Researcher: The binder covers a surface of strands and loops on the UPF0225 protein BJP39_16495, where aromatic and aliphatic side chains lie beside acidic ones. It is a nanobody, numbered sequentially rather than by an antibody scheme.

Target: MRADGPCPCGLPTAYAACCGRFHAGTEAAPTPELLMRSRYSAFVVRDEPYLLRTWAAATRPDGVDFDPELHWTGLEILAASDGTLFHTTGTVMFTAHYTRAGTPGALREHSRFEKTDGRWVYVDGSFD

Starting binder: EVQLVESGGGLVQAGGSLRLSCVASGITVRYSFLAWYRQPPGNERDWVATIWAKIVTYADSVKGRFTVSRDNAKNTLYLQMNSLEPEDTATYYCWDKFDDIWGQGTLVTVSS

Backbone model:
């Protein structure tokens, strides 16, 4: 992933100044929406360590299986319950677009997040 | 050609257990978006559970009783069903979202 290229998450900022700062570990995502965007970008760049460290401990897998035929082509945030200073849980609904073996498709997820030790982490999600 | 074949259904007493299998061909279960659905007699199909990219989710009605797993070497998806209730009586289907393919189903009957 080029540091000066567009961020995969769809925000109009170069990767290094967008999700790349979270992947590098210099900052933590401050809201459920930004965490979801950063995890989407981590799937694009196949950053397993980031995905695992931003996964709630109770639901964290032992690893991530990246499908070599799956290519993410876009992210659309449909709704988010934003985490203010007082909230410890949050949700994001989004559509992630892909091609798989050359065929376009989309996944819609209703994701749950929680704040643990001052950091947002992914808990689980349900798919449409 | 993608095919999904469910097995392991049968008659079981309330409180009992069954393990359903969904054997896949034409896809690699490790990378697939797979789900279990069930269709009670005379009703529509209801979502039971989904697995994709190590994310597993369950319908509220089965949480804590049902567990989804995969055996990547056998290219097989499993549904372990414990503490079965008569309301779990249904034909159980596995579904591959990426190819939009359903199995033929396997009947589970839970008697009181």
């Amino acid at each position: 992933m080029r540091a000066d290229g567009p961020c995969p998450c769809g925000l109009p900022t170069a990767y290094a100044a967008c999700c790349g700062r979270f992947h590098a570990g210099t900052e933590a995502a401050p809201t459920p929406e930004l965490l979801m965007r950063s995890r989407y970008s981590a799937f694009v760049v196949r950053d397993e360590p980031y995905l695992l460290r931003t996964w709630a401990a109770a639901t964290r897998p032992d690893g991530v299986d990246f499908d070599p035929e799956l290519h993410w082509t876009g992210l659309e945030i449909l709704a988010a319950s934003d985490g203010t200073l007082f909230h410890t849980t949050g949700t994001v609904m989004f559509t992630a677009h892909y091609t798989r073996a050359g065929t376009p498709g989309a996944l819609r997820e209703h994701s749950r997040f929680e704040k643990t030790d001052g950091r947002w982490v992914y808990v689980d999600g349900s798919f449409d | 050609e993608v095919q999904l074949v469910e097995s392991g259904g049968g008659l079981v007493q309330a409180g009992g257990s069954l393990r359903l299998s969904c054997v896949a061909s034409g896809i690699t279960v490790r990378y697939s978006f797979l789900a279990w659905y069930r269709q009670p007699p005379g009703n529509e199909r209801d979502w039971v559970a989904t697995i994709w990219a190590k994310i597993v989710t369950y319908a509220d009605s089965v949480k804590g009783r049902f567990t989804v797993s995969r055996d990547n070497a056998k290219n097989t998806l499993y549904l372990q069903m414990n503490s079965l209730e008569p309301e779990d009586t249904a034909t159980y289907y596995c579904w591959d979202k990426f190819d939009d393919i359903w199995g033929q189903g396997t009947l589970v009957t839970v008697s009181s």

Modeller: All structures and outcomes here are computed, not measured. Each variant is compared with the working design, the best up to that point.

Researcher: In the binder's CDR3, K97 rests against target L107. What does K97I do?

Modeller: The modelled interaction gets much weaker, with no reliable binding pose. A short, branched hydrocarbon may be a poor substitute for lysine's flexible stem and charged tip.

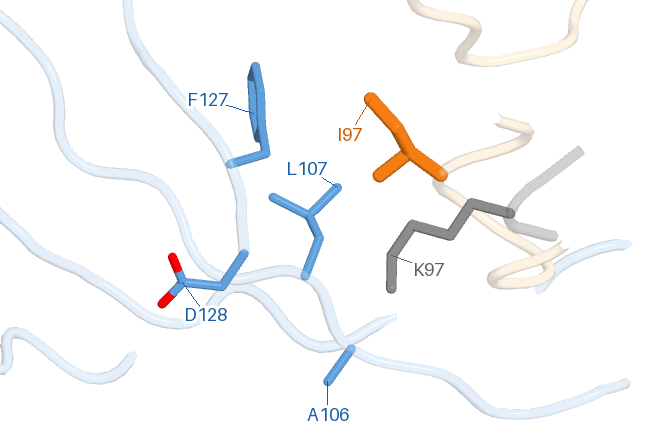
K97I near target A106, L107, F127 and D128, with the old side chain gray, the new one orange and target residues blue. Only one of the repeated predictions is pictured each time, with dashes for its possible hydrogen bonds; some don't hold up in repeat predictions, and the text doesn't count them.

Researcher: And K97R, at the same contact?

Modeller: Predicted binding is essentially unchanged. Arginine keeps the contact with target L107 and hydrogen-bonds to the backbone of A106 and D128, without net benefit. A long, basic residue seems to suit the site.

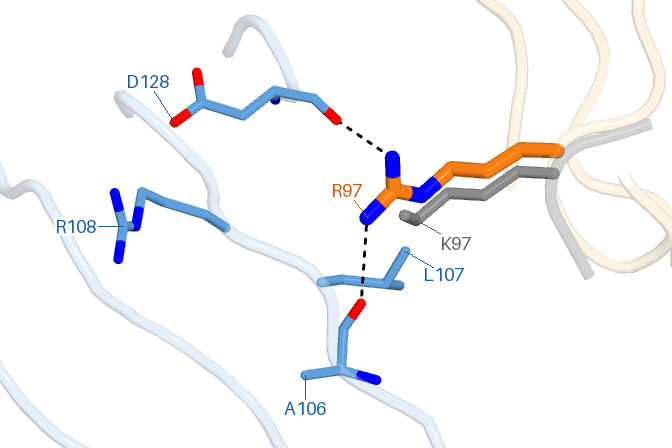
K97R beside target A106, L107, R108 and D128.

Researcher: Binder F33, in CDR1, lies against target L107 and F127. What about F33I with K97F?

Modeller: The pair is predicted to be deleterious, and the pose is uncertain. Losing either the ring at 33 or the charge at 97 could be responsible.

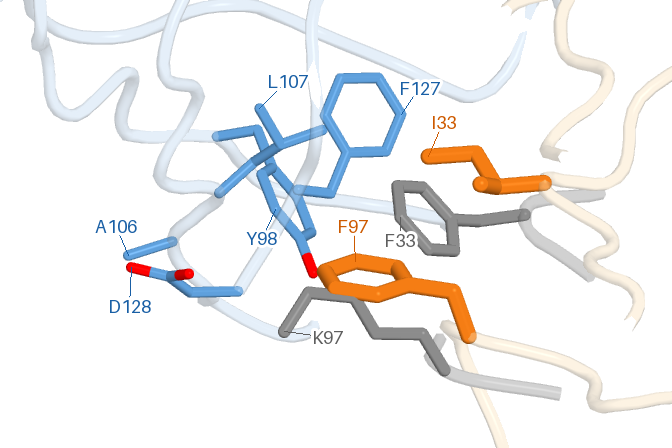
F33I and K97F with target Y98, A106, L107, F127 and D128.

Researcher: Y31, also in CDR1, lines the target loop from D65 to P68. How does Y31F fare?

Modeller: It is predicted to be neutral. Phenylalanine touches the same residues, so the hydroxyl appears dispensable.

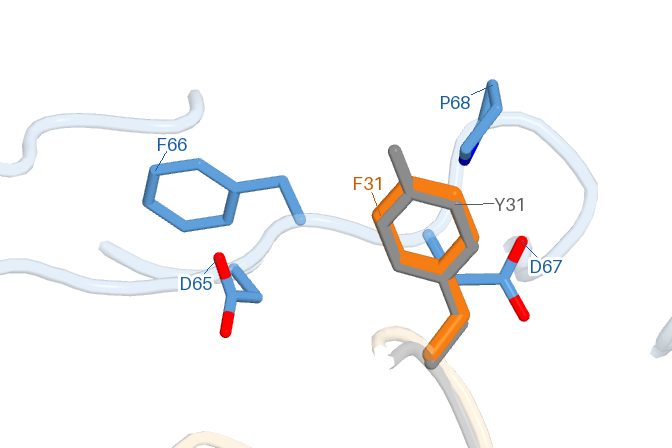
Y31F along target D65, F66, D67 and P68.

Researcher: Suppose Y31T alters that loop contact, while I55Y replaces a CDR2 residue touching target W55, Y122 and F127.

Modeller: Affinity is expected to fall sharply, and no dependable pose emerges. Threonine may cover too little of the loop, or tyrosine may crowd the target's aromatics; their effects cannot be separated.

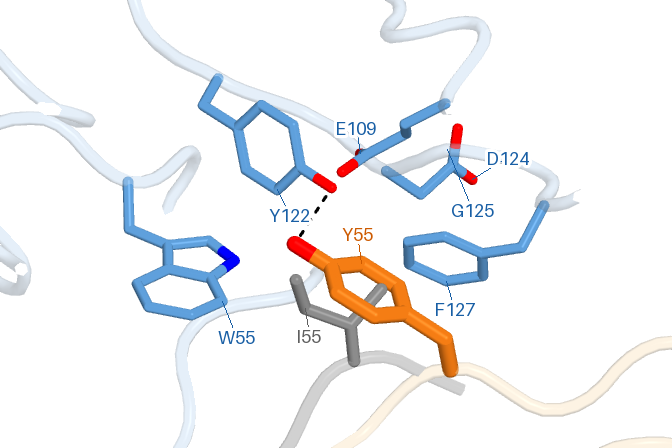
I55Y among target W55, E109, Y122, D124, G125 and F127.

Researcher: What about F33P alone, at the contact with target L107 and F127?

Modeller: That is predicted to be severely damaging, leaving the binder's placement unresolved. Proline removes a broad hydrophobic face and may also distort the backbone.

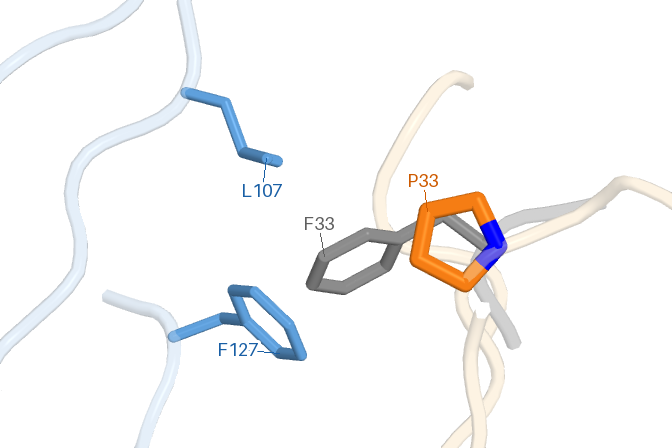
F33P opposite target L107 and F127.

Researcher: R30 in CDR1 forms a salt bridge with target D65. What happens with R30S?

Modeller: Predicted binding is reduced. Serine hydrogen-bonds to D65, but binder K54 also loses its bridge to that residue, and binder T57 loses target G125. Binder W52 gains target F43 and binder F98 gains target L70, apparently too little to offset the lost charge pairing.

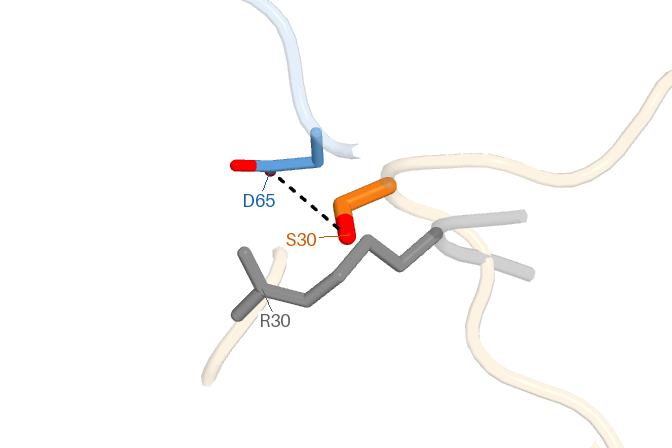
R30S next to target D65.

Researcher: And R30K at that salt bridge?

Modeller: It is predicted to be tolerated, without gain. Lysine preserves the bridge to target D65, suggesting that either long, positive side chain will serve.

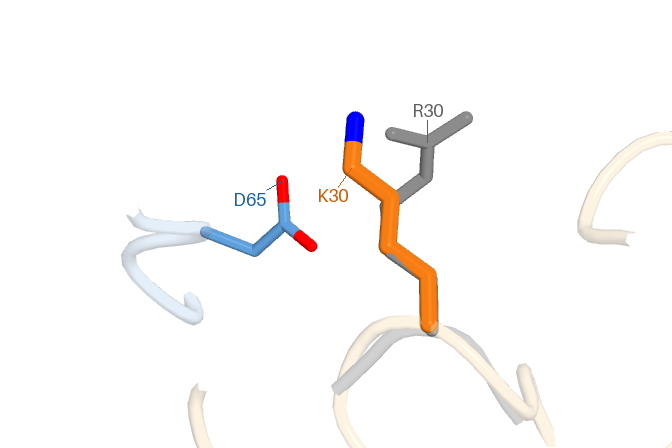
R30K facing target D65.

Researcher: How about I55V, where the binder meets target W55, Y122 and F127?

Modeller: The modelled interaction gets weaker. Valine reaches only W55 of those residues, probably because it is a carbon smaller and fills the aromatic patch less well.

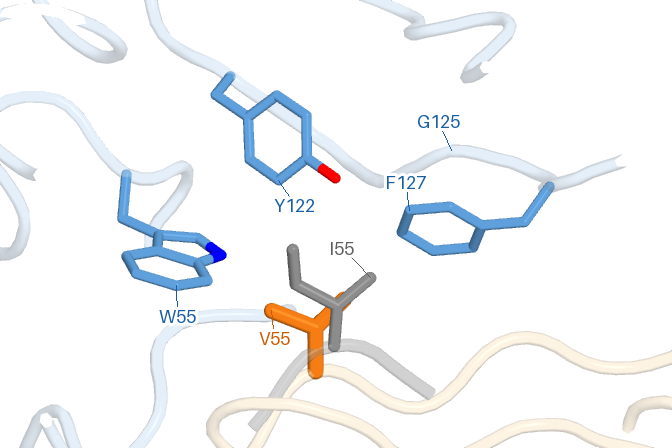
I55V with target W55, Y122, G125 and F127.

Researcher: Back at the arginine paired with target D65, what does R30H do?

Modeller: It is expected to reduce affinity greatly, and the pose becomes unreliable. Histidine is shorter and mostly uncharged, so it probably cannot sustain the bridge. That alone does not explain why it fares worse than serine.

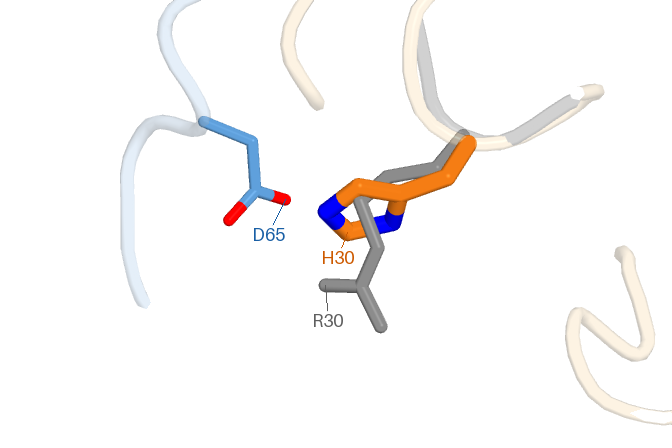
R30H near target D65.

Researcher: Binder F33 and K97 share target L107, and F33 also meets F127. What if F33Y accompanies K97G?

Modeller: Predicted binding drops steeply, with no trustworthy pose. Glycine removes the whole side chain at 97, and tyrosine brings a hydroxyl to a hydrophobic contact. Either could matter.

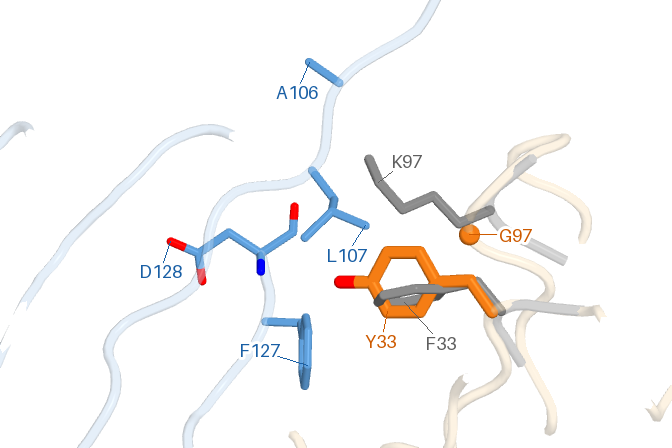
F33Y and K97G with target A106, L107, F127 and D128.

Researcher: The binder's F98, in CDR3, sits against the target's Y98 and R100. What about F98L?

Modeller: It is predicted to be strongly deleterious, and the complex cannot be modelled with confidence. A flat aromatic ring probably fits against tyrosine and arginine in a way leucine cannot.

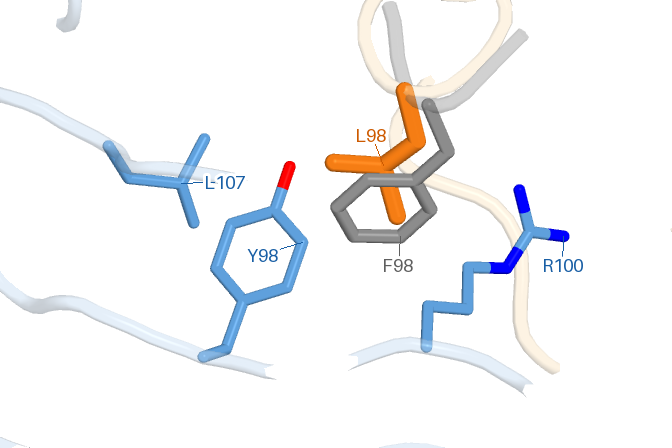
Binder F98L beside target Y98, R100 and L107.

Researcher: K54 in CDR2 touches target P61 and G63, hydrogen-bonds to the G63 backbone, and forms salt bridges with D62 and D65. What about K54G together with K97R at the L107 contact?

Modeller: Predicted binding is improved, and the working design takes both replacements. Glycine only grazes target P61 and D65, but neighbouring binder A53 gains a backbone-to-backbone hydrogen bond with D65. Binder R97 touches target L107 and bonds to the D128 backbone, and binder F98 also reaches L107. Meanwhile, binder I55 loses target Y122 and F127, and binder T57 loses its bond to G125.

Since K97R alone was neutral, K54G is the likelier contributor, though it never appears alone. Glycine may let the backbones pair closely, outweighing the lost salt bridges.

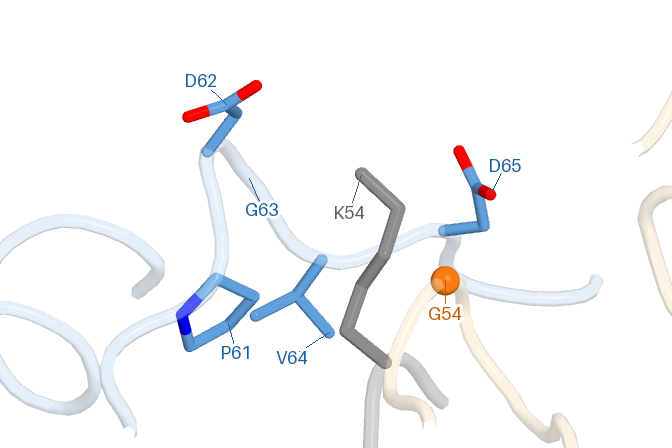
K54G along target P61, D62, G63, V64 and D65.

Researcher: Binder T57, in CDR2, now just brushes target D124 and G125. What does T57S do?

Modeller: The modelled interaction stays about the same. Serine hydrogen-bonds to the target G125 backbone, perhaps merely replacing a bond to water. The working design keeps threonine.

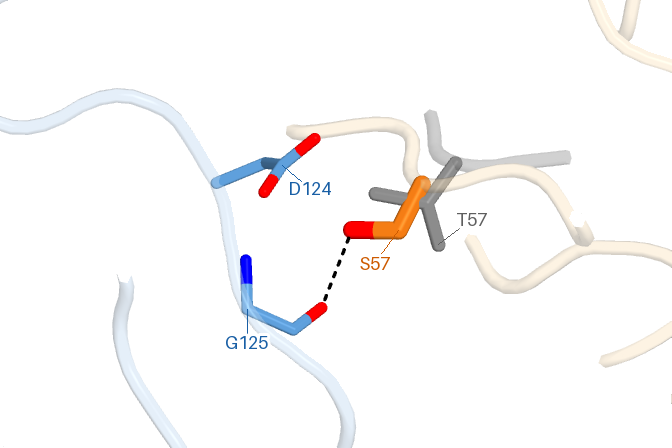
T57S near target D124 and G125.

Researcher: Binder F98 now contacts target Y98, R100 and L107, while binder D99 grazes R100. How about F98I with D99Y?

Modeller: Together they are predicted to be highly damaging, with no credible pose. Losing the ring would fit the leucine result, but removing an acid near target R100 may also cost something.

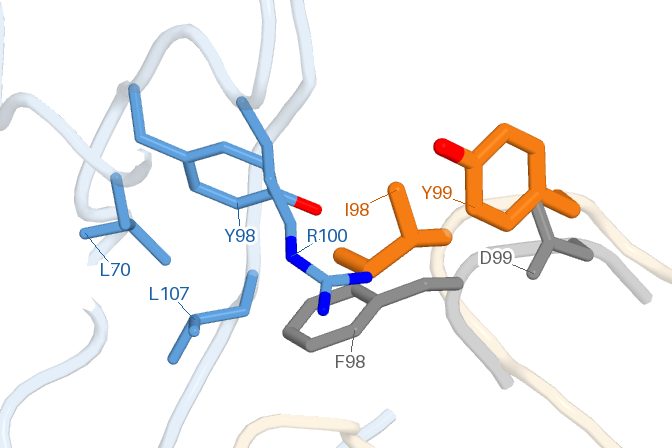
Binder F98I and D99Y with target L70, Y98, R100 and L107.

Researcher: V56 in CDR2 has no lasting contact with the target. What about V56P?

Modeller: It is expected to enhance affinity and joins the working design. Proline makes no steady contact either, but binder W47 gains target S126, binder T57 settles against G125, and binder K63 forms a salt bridge with D124. Binder Y31 loses target D65, and binder F98 loses L107. Proline may act indirectly, restricting the backbone so that the framework meets the target.

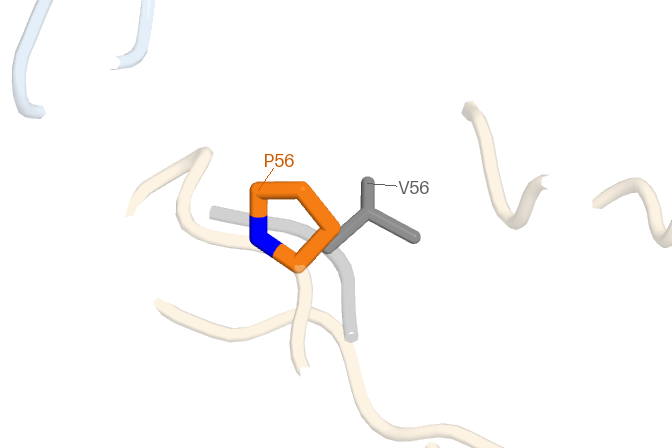
V56P, with no target residue close enough to be drawn.

Researcher: With binder T57 now against target G125, what does T57S do?

Modeller: Here it is predicted to be advantageous, and it is kept. Serine only skims G125, so the contacts do not explain the gain. The same replacement was neutral before V56P, suggesting that its effect depends on the neighbouring backbone.

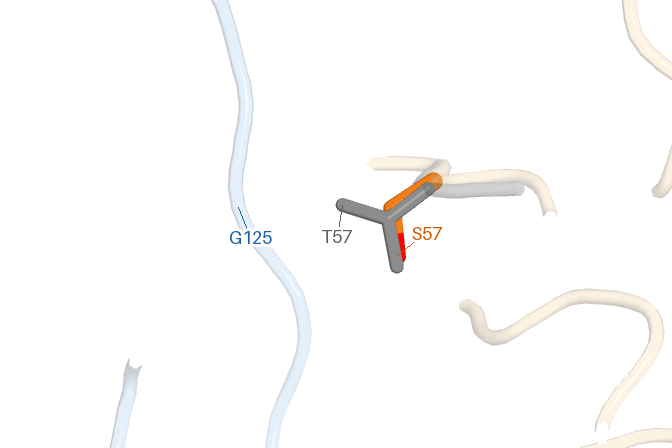
T57S beside target G125.

Researcher: Which design comes out best overall?

Modeller: The one carrying K54G, V56P, T57S and K97R. Its predicted binding is far better than the start's, and its interface is modelled with confidence.

Final binder: EVQLVESGGGLVQAGGSLRLSCVASGITVRYSFLAWYRQPPGNERDWVATIWAGIPSYADSVKGRFTVSRDNAKNTLYLQMNSLEPEDTATYYCWDRFDDIWGQGTLVTVSS

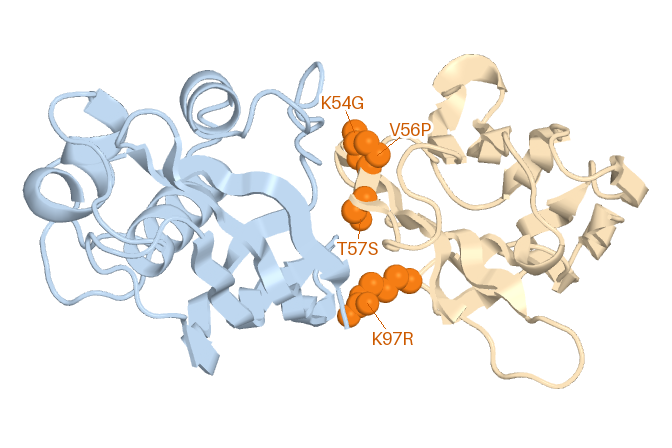
The whole final complex, with the target pale blue, the binder pale orange and side chains that differ from the start as orange spheres.

Researcher: What does this target want from a binder?

Modeller: The predictions favor a long, positive side chain at binder 30, which joins framework R70 in pairing with target D65, and an aromatic ring at 31 along target F66 to P68. They favor phenylalanine at binder 33 against target L107 and F127, and at binder 98 against target Y98 and R100. Lysine or arginine suits binder 97, beside target L107.

In CDR2, the favored combination is glycine at 54, isoleucine at 55, proline at 56 and serine at 57. In that setting, binder A53 bonds to the target D65 backbone and binder I55 meets target F43 and W55. Binder W52 covers target F43, W72 and L107, while framework W47 and K63 reach target S126 and D124, though these binder residues were never varied.

The predictions argue against serine or histidine at binder 30, proline at 33, valine at 55, isoleucine at 97 and an aliphatic side chain in place of the ring at 98.